How does a protein grip a small surface where hydrocarbon side chains lie among charged and polar ones, spread over helices and loops? It has to cover the oily parts without stranding the polar groups beside them. Our target is the mitochondrial Cx9C motif-containing protein 4 from Helotiales, and our binder is a nanobody.

Target sequence: MLKRQRIQACLGKNSYQESKCQAQIDALYECCNSFYARNGDEAKSVCCPQASLLRLKMKQRAEESSKR

Starting nanobody: QVQLVESGGGSVQAGGSLRLSCVASGDTSSIFEVGWFRQAPGKEREGVAALIVSDGSTYYADSVKGRFTVSLDNAKNTVYLQMNSLKPEDTALYYCAAAVRDSGIYGLESDFDYWGQGTQVTVSA

Modelled complex:
Amino acid sequence: MLKRQRIQACLGKNSYQESKCQAQIDALYECCNSFYARNGDEAKSVCCPQASLLRLKMKQRAEESSKR
Amino acid sequence: QVQLVESGGGSVQAGGSLRLSCVASGDTSSIFEVGWFRQAPGKEREGVAALIVSDGSTYYADSVKGRFTVSLDNAKNTVYLQMNSLKPEDTALYYCAAAVRDSGIYGLESDFDYWGQGTQVTVSA
């Protein structure tokens, strides 16, 4: 919950430029990844995307980082 | 597939108002989030406003809060951006965009799969 609120505040301040909020976004997705690892993919959290979408987003972000 | 068509752009003097429209067609029942983005020449595209279809929640860039209002008319599959107290800094090509999945983060450009062609807004001093 707090990590999501921090991301939305960061985006609002930075004109929703994702590149300026990368660390906060990565922190949320790592937290959600740990949540599913502990509780299984069928578990529910209001702060997290579905496990399959989470994995897709994390893969996309890792690929973008490796291209640098 | 979702198609988006923007309209309502134009030229106004600073302090004026414009209302942009975005008509959605195709598989419109799949839309989770609609966003307005803008890009000025030589600058990165930035997010302006977003609306979550299921509950009507809205999000704004701090630079437009209190001046811009995003709204939805479900009966017409149309999203509006009411822009008041316009400034020269608001000059840009404005895009409507749609996302079909909930990533947990709203207004995030990389989540939007469908984009309109853009409508130009020019604000003169």

Nothing here is measured in an assay; every structure and every effect on binding is a model's prediction. Residues are numbered sequentially along each chain, not by an antibody scheme.

At the start, the binder's framework residues E46, G47 and D62 meet target G12, K13 and S15, while its CDR3 loop makes the other main contacts. Each step edits the incumbent, the best binder so far, and is judged against it.

Problem: What does I105L/E109I, in CDR3, do to predicted affinity?

Solution: It leaves it about the same, so the incumbent stays. Leucine keeps isoleucine's packing against target I7, I25 and L28 but loses Y29. Binder E109 only grazes target E18, whereas I109 and its neighbor S110 hydrogen-bond to it through their backbones. Small gains and losses may cancel.

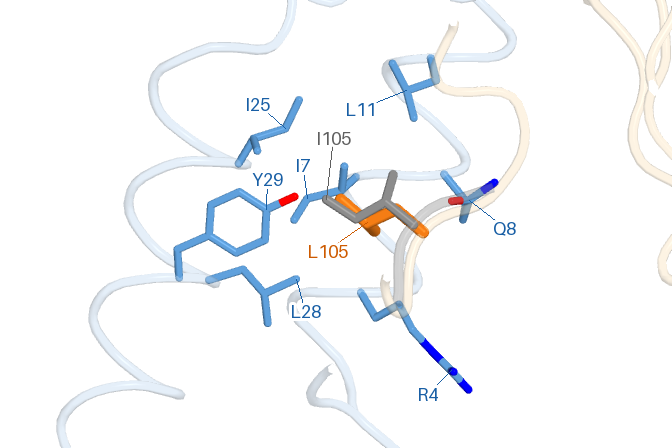
I105L, with the old side chain gray, the new one orange, and target residues including I7, I25, L28 and Y29 blue. Dashes in these pictures mark polar contacts in a single prediction; the text counts only contacts that most of the models share.

Problem: Would G107A, also in CDR3, be preferred over the incumbent?

Solution: No, the incumbent is predicted to bind better. The glycine just brushes target Y16, and with alanine the model finds no reliable pose. Glycine can adopt backbone angles that other residues resist, and the loop may need that freedom.

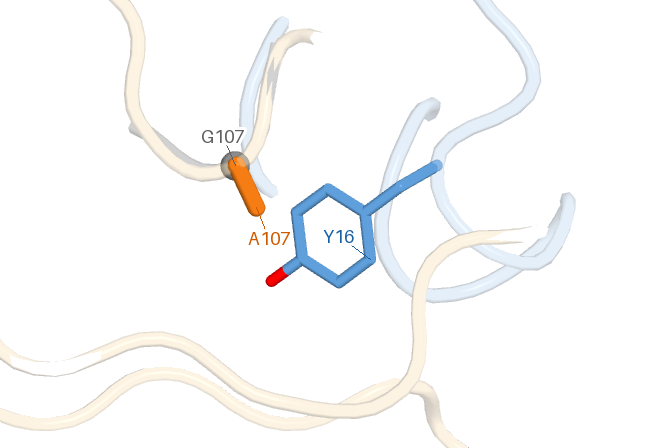
G107A beside target Y16.

Problem: Does G104M make the binder stickier?

Solution: Yes, stickier by prediction, and it becomes the incumbent. Glycine offers only a backbone hydrogen bond to target R4. Methionine keeps it and packs against R4 and the target loop residues C47, C48 and P49, while binder Y59 gains contact with target Q8. The flexible, nonpolar chain seems to fill space that glycine leaves empty.

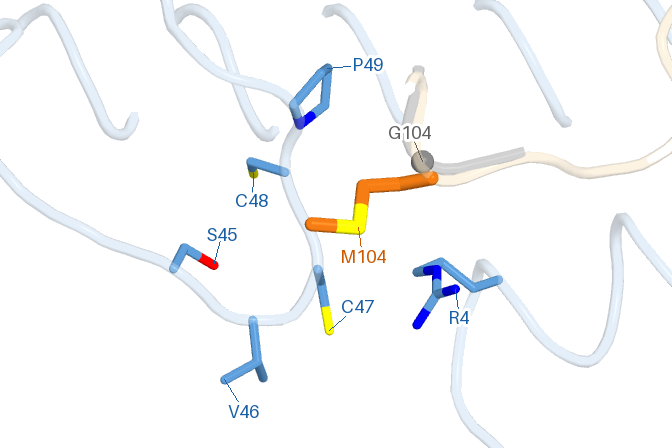
G104M with target R4 and the stretch from S45 to P49.

Problem: Is G107P likely to gain or lose affinity?

Solution: A large loss is predicted, and we discard it. The faint contact with target Y16 gives way to no trustworthy pose at all. Proline locks the backbone and removes its amide hydrogen, a severe change if this position needs flexibility.

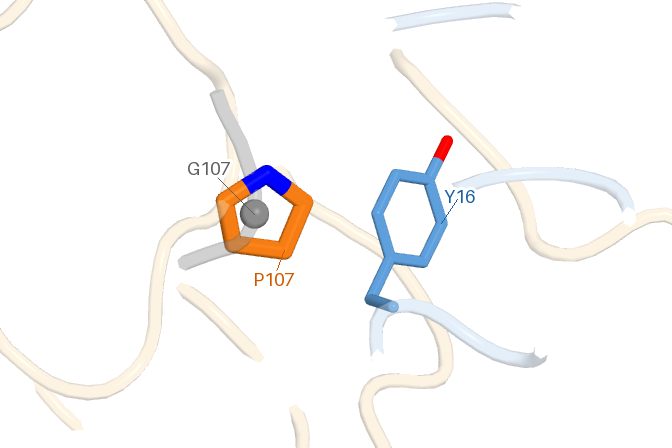
G107P beside target Y16.

Problem: What is the predicted binding consequence of G107L?

Solution: Decline, so glycine stays. Leucine does pack against target Y16, which glycine hardly reaches, but binder M104 loses target C47. The new contact may come at the price of distorting the loop.

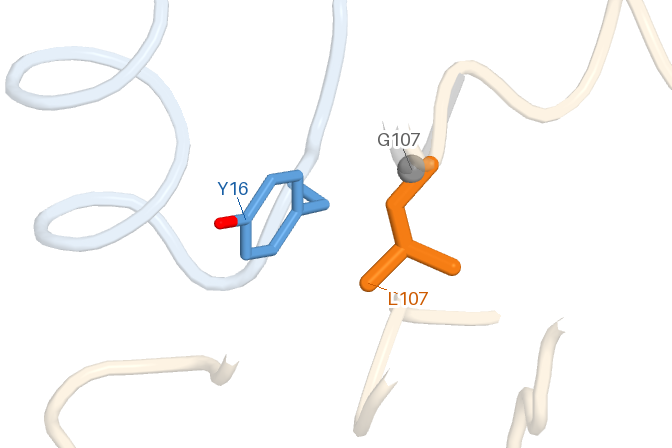
G107L with target Y16.

Problem: Is there any binding penalty from Y59I/S103P?

Solution: Yes, a heavy predicted penalty, and both are dropped. Binder Y59, in CDR2, rests on target Q8, and S103 lies lightly against target Y29, P49 and L53. The variant has no dependable pose. Losing the aromatic ring or stiffening CDR3 could each be responsible.

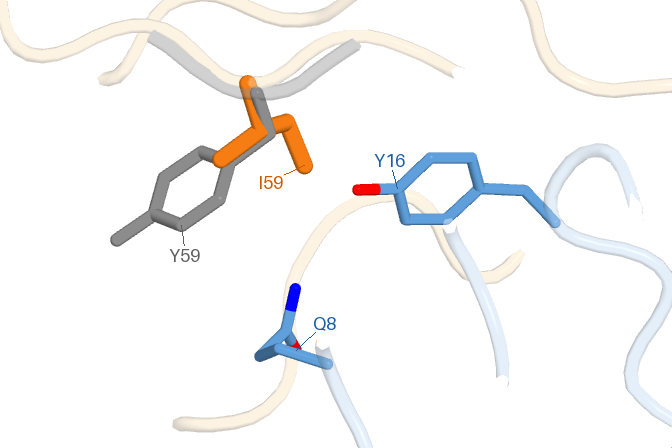
Y59I with target Q8 and Y16.

Problem: What does R101F/S103T do to predicted affinity?

Solution: It raises it, and both edits join M104 in the incumbent. Phenylalanine packs on target L53 as arginine does, but without bringing a charge to that nonpolar side chain. Where serine makes only glancing contacts, threonine packs against target L53 and K57, and its backbone hydrogen-bonds to Y29. Binder S110 loses its hydrogen bond to target K57. We cannot divide the credit between the edits.

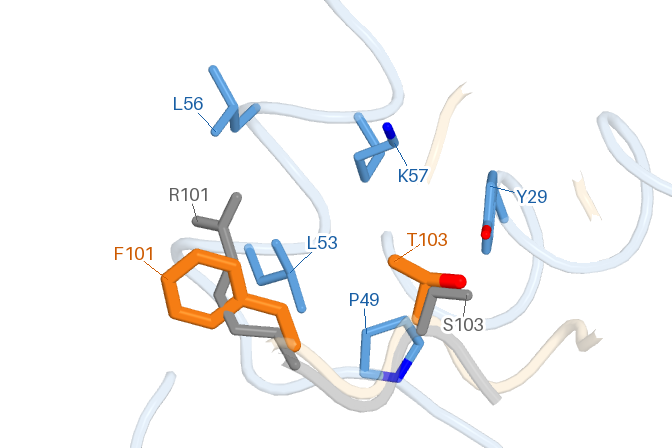
R101F/S103T with target Y29, P49, L53, L56 and K57.

Problem: Would G107P be preferred over this new incumbent?

Solution: No, the incumbent is predicted to bind far better. Again glycine's light touch on target Y16 is replaced by an unresolved pose. Better contacts elsewhere apparently cannot offset proline here.

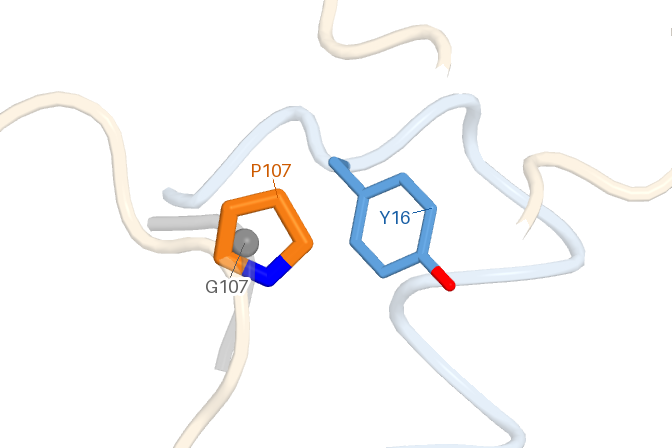
G107P in the updated binder, beside target Y16.

Problem: Does F101I make the binder stickier?

Solution: No, it is predicted to be much less sticky, and F101 stays. Phenylalanine lies against target L53, while isoleucine yields no credible pose. Hydrophobicity alone is evidently not enough. Both arginine and phenylalanine reach farther and lack isoleucine's branch next to the backbone, which may matter.

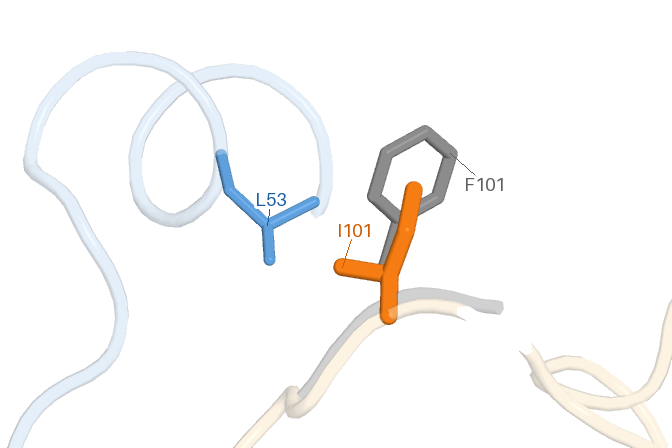
F101I with target L53.

Problem: Should we expect Y59D/I105F to gain or lose affinity?

Solution: We expect it to lose a great deal, and keep neither edit. Binder Y59 packs on target Q8, and I105 sits among target I7, I25, L28 and Y29; the variant cannot be placed with confidence. Phenylalanine may be too bulky for that space, or aspartate a poor substitute for the tyrosine ring.

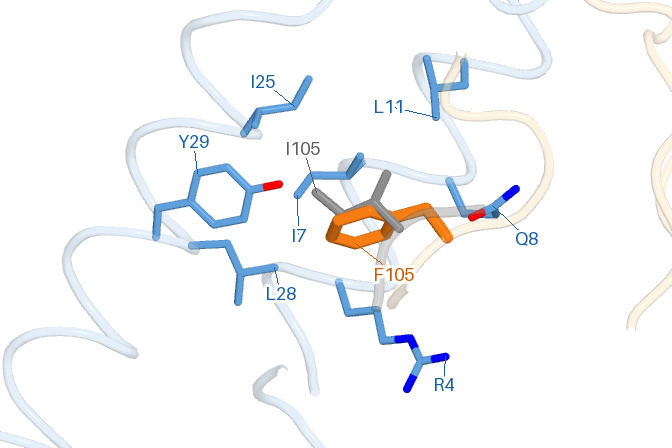
I105F among target residues including I7, I25, L28 and Y29.

Problem: What does the model predict for binding with M104G?

Solution: Decline, and a steep one, so methionine stays. The backbone bond to target R4 survives, but the packing on target V46 through P49 vanishes. Binder E44 gains a hydrogen bond to target Q17 and binder Y106 packs on Q8, without making up the loss. This reversal points to the methionine side chain itself as the asset.

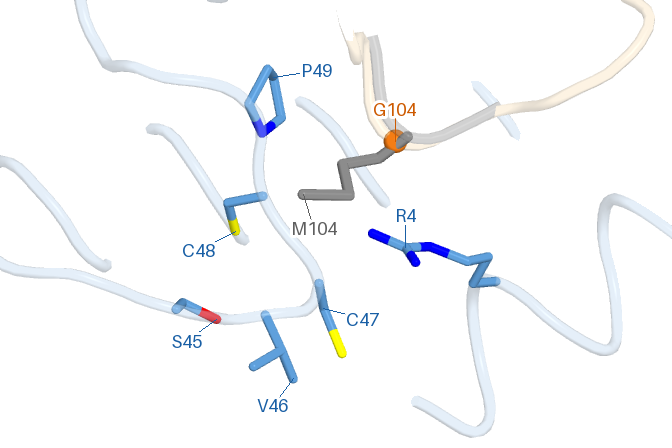
M104G with target R4 and the stretch from S45 to P49.

Problem: Does F101D/M104G carry any binding penalty?

Solution: Yes, a large predicted one, and the incumbent holds. Aspartate still contacts target L53, though a carboxylate is a poor partner for leucine. Glycine again gives up the target's V46 to P49 loop, and binder T103 loses its backbone bond to target Y29. Since M104G is costly alone, the aspartate's share is uncertain.

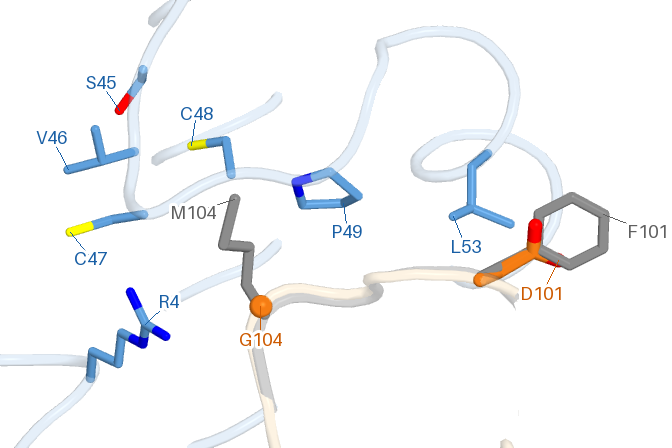
F101D/M104G with target R4, S45 to P49, and L53.

Problem: What does T103V/I105S do to predicted affinity?

Solution: It reduces it sharply, and we keep neither. The incumbent's T103 contacts target Y29, L53 and K57, and its I105 occupies the patch around target I25; the variant has no convincing pose. Valine keeps threonine's shape without the hydroxyl, while serine removes most of isoleucine's hydrocarbon. The latter looks the harsher change, but this step cannot separate them.

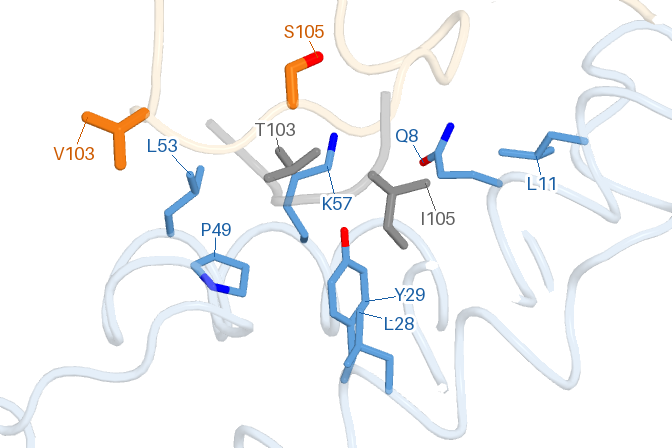
T103V/I105S laid onto the earlier design's pose, with target residues including L28, Y29, L53 and K57.

Problem: Would I105K be preferred over the incumbent?

Solution: No, it is predicted to bind far worse and is set aside. Isoleucine's packing on target I7, I25, L28 and Y29 gives way to no settled pose. Burying lysine's charge among those side chains would probably be expensive.

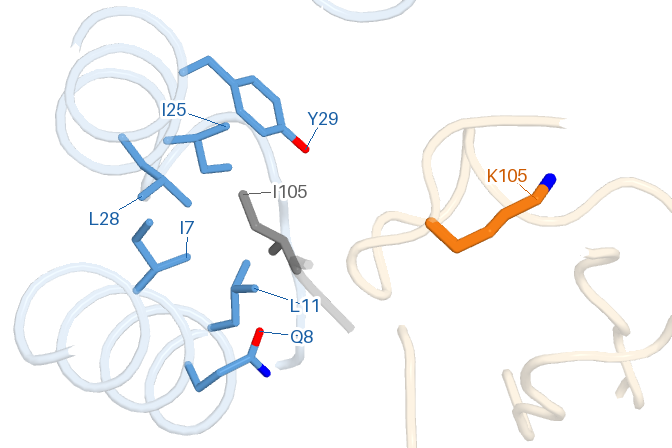
I105K laid onto the earlier design's pose, with target residues including I7, I25, L28 and Y29.

Problem: Does I105T make the binder stickier?

Solution: No, far less sticky in the model, so I105 remains. The same nonpolar contacts are at stake, and again no reliable pose emerges. Threonine branches like isoleucine but is shorter and polar, suggesting that the patch needs enough hydrocarbon to cover it.

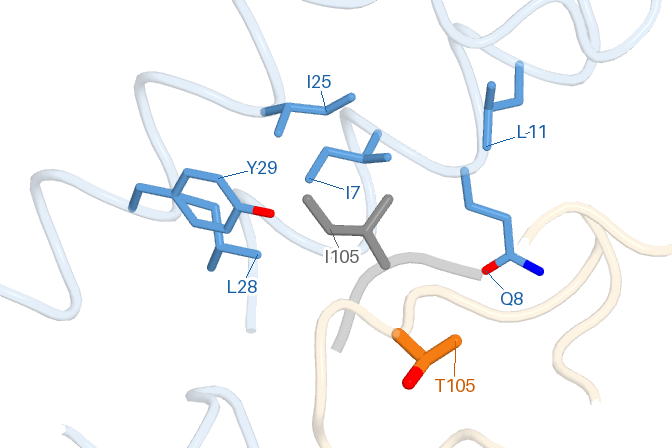
I105T among target residues including I7, I25, L28 and Y29.

Problem: Is L108Y/E109A likely to gain or lose affinity?

Solution: It is predicted to gain, and becomes the incumbent. Tyrosine keeps leucine's packing on target L11, E18 and I25, and adds hydrogen bonds to Q22, R61 and the backbone of E18. Alanine packs on target E18, where glutamate has no steady contact, and may relieve repulsion between like charges. Framework E44 now engages target Q17, E18 and S19. The binder gives up the E46 hydrogen bond to target S15, A61 packing on target Y16, and T103 packing on target L53. The gain belongs to the pair.

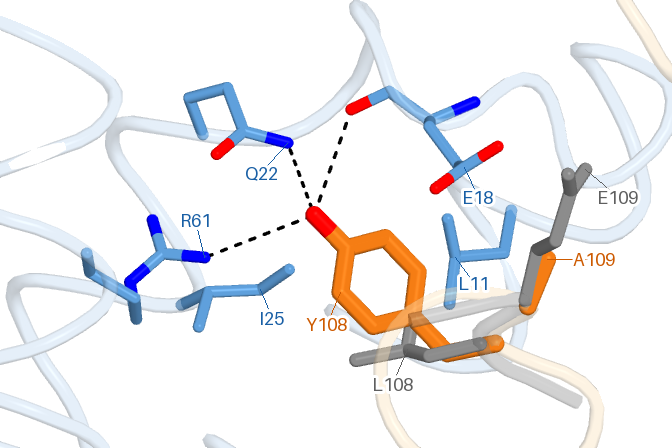
L108Y/E109A with target L11, E18, Q22, I25 and R61.

Problem: What is the predicted consequence of D102M?

Solution: Decline, a large one, so aspartate stays. Both residues only skim target P49 and L53, and binder Y106 even gains packing on target Q8. The contacts do not explain this result.

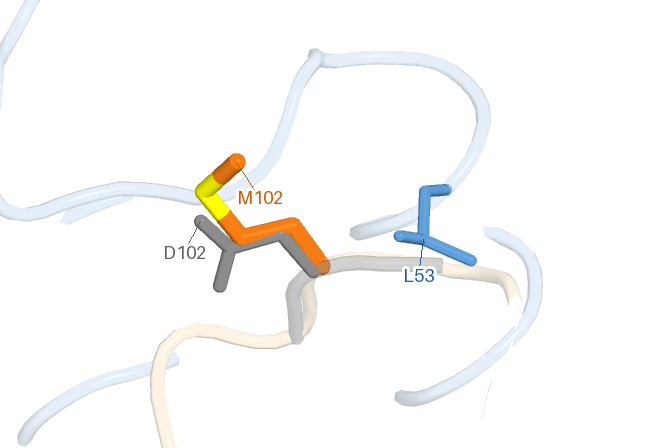
D102M near target L53.

Problem: Is there any binding penalty from I105T/Y108L?

Solution: Yes, a severe one is predicted, and both are rejected. Isoleucine packs on target I25 and Y29; threonine touches I7 and I25 and hydrogen-bonds to Y29. Leucine keeps target L11 and E18 but loses I25 and the tyrosine's hydrogen bonds. Binder E44 also loses its bonds to target E18 and S19, although binder T103 regains target L53. I105T is damaging alone on an earlier incumbent, so we cannot isolate the tyrosine's worth.

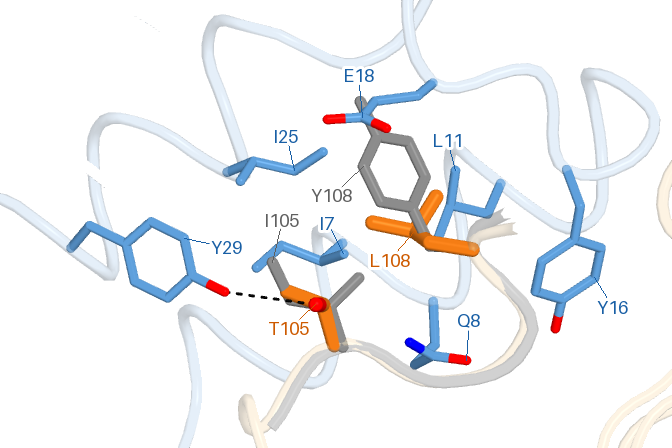
I105T/Y108L with target residues including I7, L11, E18, I25 and Y29.

The best design overall is R101F/S103T/G104M/L108Y/E109A. It is predicted to bind far better than the start, with a confidently modelled interface.

Final nanobody: QVQLVESGGGSVQAGGSLRLSCVASGDTSSIFEVGWFRQAPGKEREGVAALIVSDGSTYYADSVKGRFTVSLDNAKNTVYLQMNSLKPEDTALYYCAAAVFDTMIYGYASDFDYWGQGTQVTVSA

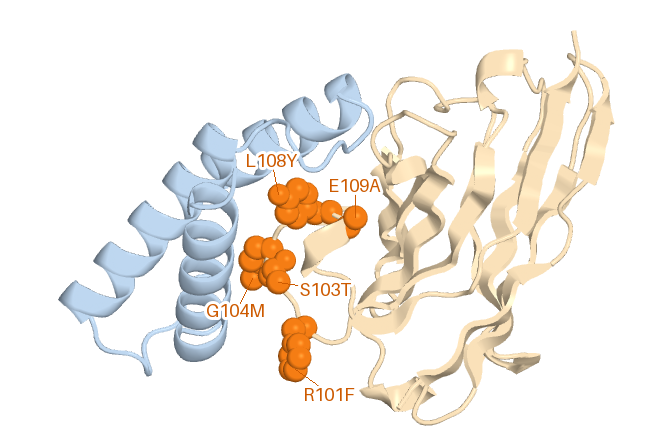
The whole final complex, with the target pale blue, the binder pale orange, and side chains that differ from the start as orange spheres.

What, then, does this target want? The predictions favor a CDR3 with a medium-sized aliphatic residue at 105 against the helical I25 and Y29 of the target, and methionine at 104 reaching the target's V46 to P49 loop. They favor phenylalanine at 101 on target L53, together with threonine at 103 by target Y29 and K57. They also favor tyrosine at 108, which combines packing with hydrogen bonding, paired with alanine at 109 beside target E18.

Around this core, the model retains binder Y106 on target R4 and Q8, and salt bridges from binder D111 to target K57 and from binder R45 to target E18. Framework E44, E46, G47 and D62 hold the target between G12 and S19.

The predictions argue against polar or charged residues at 105, glycine at 104, isoleucine at 101 and methionine at 102. They also favor leaving glycine at 107, where it makes almost no contact, yet alanine, leucine and especially proline all fare worse.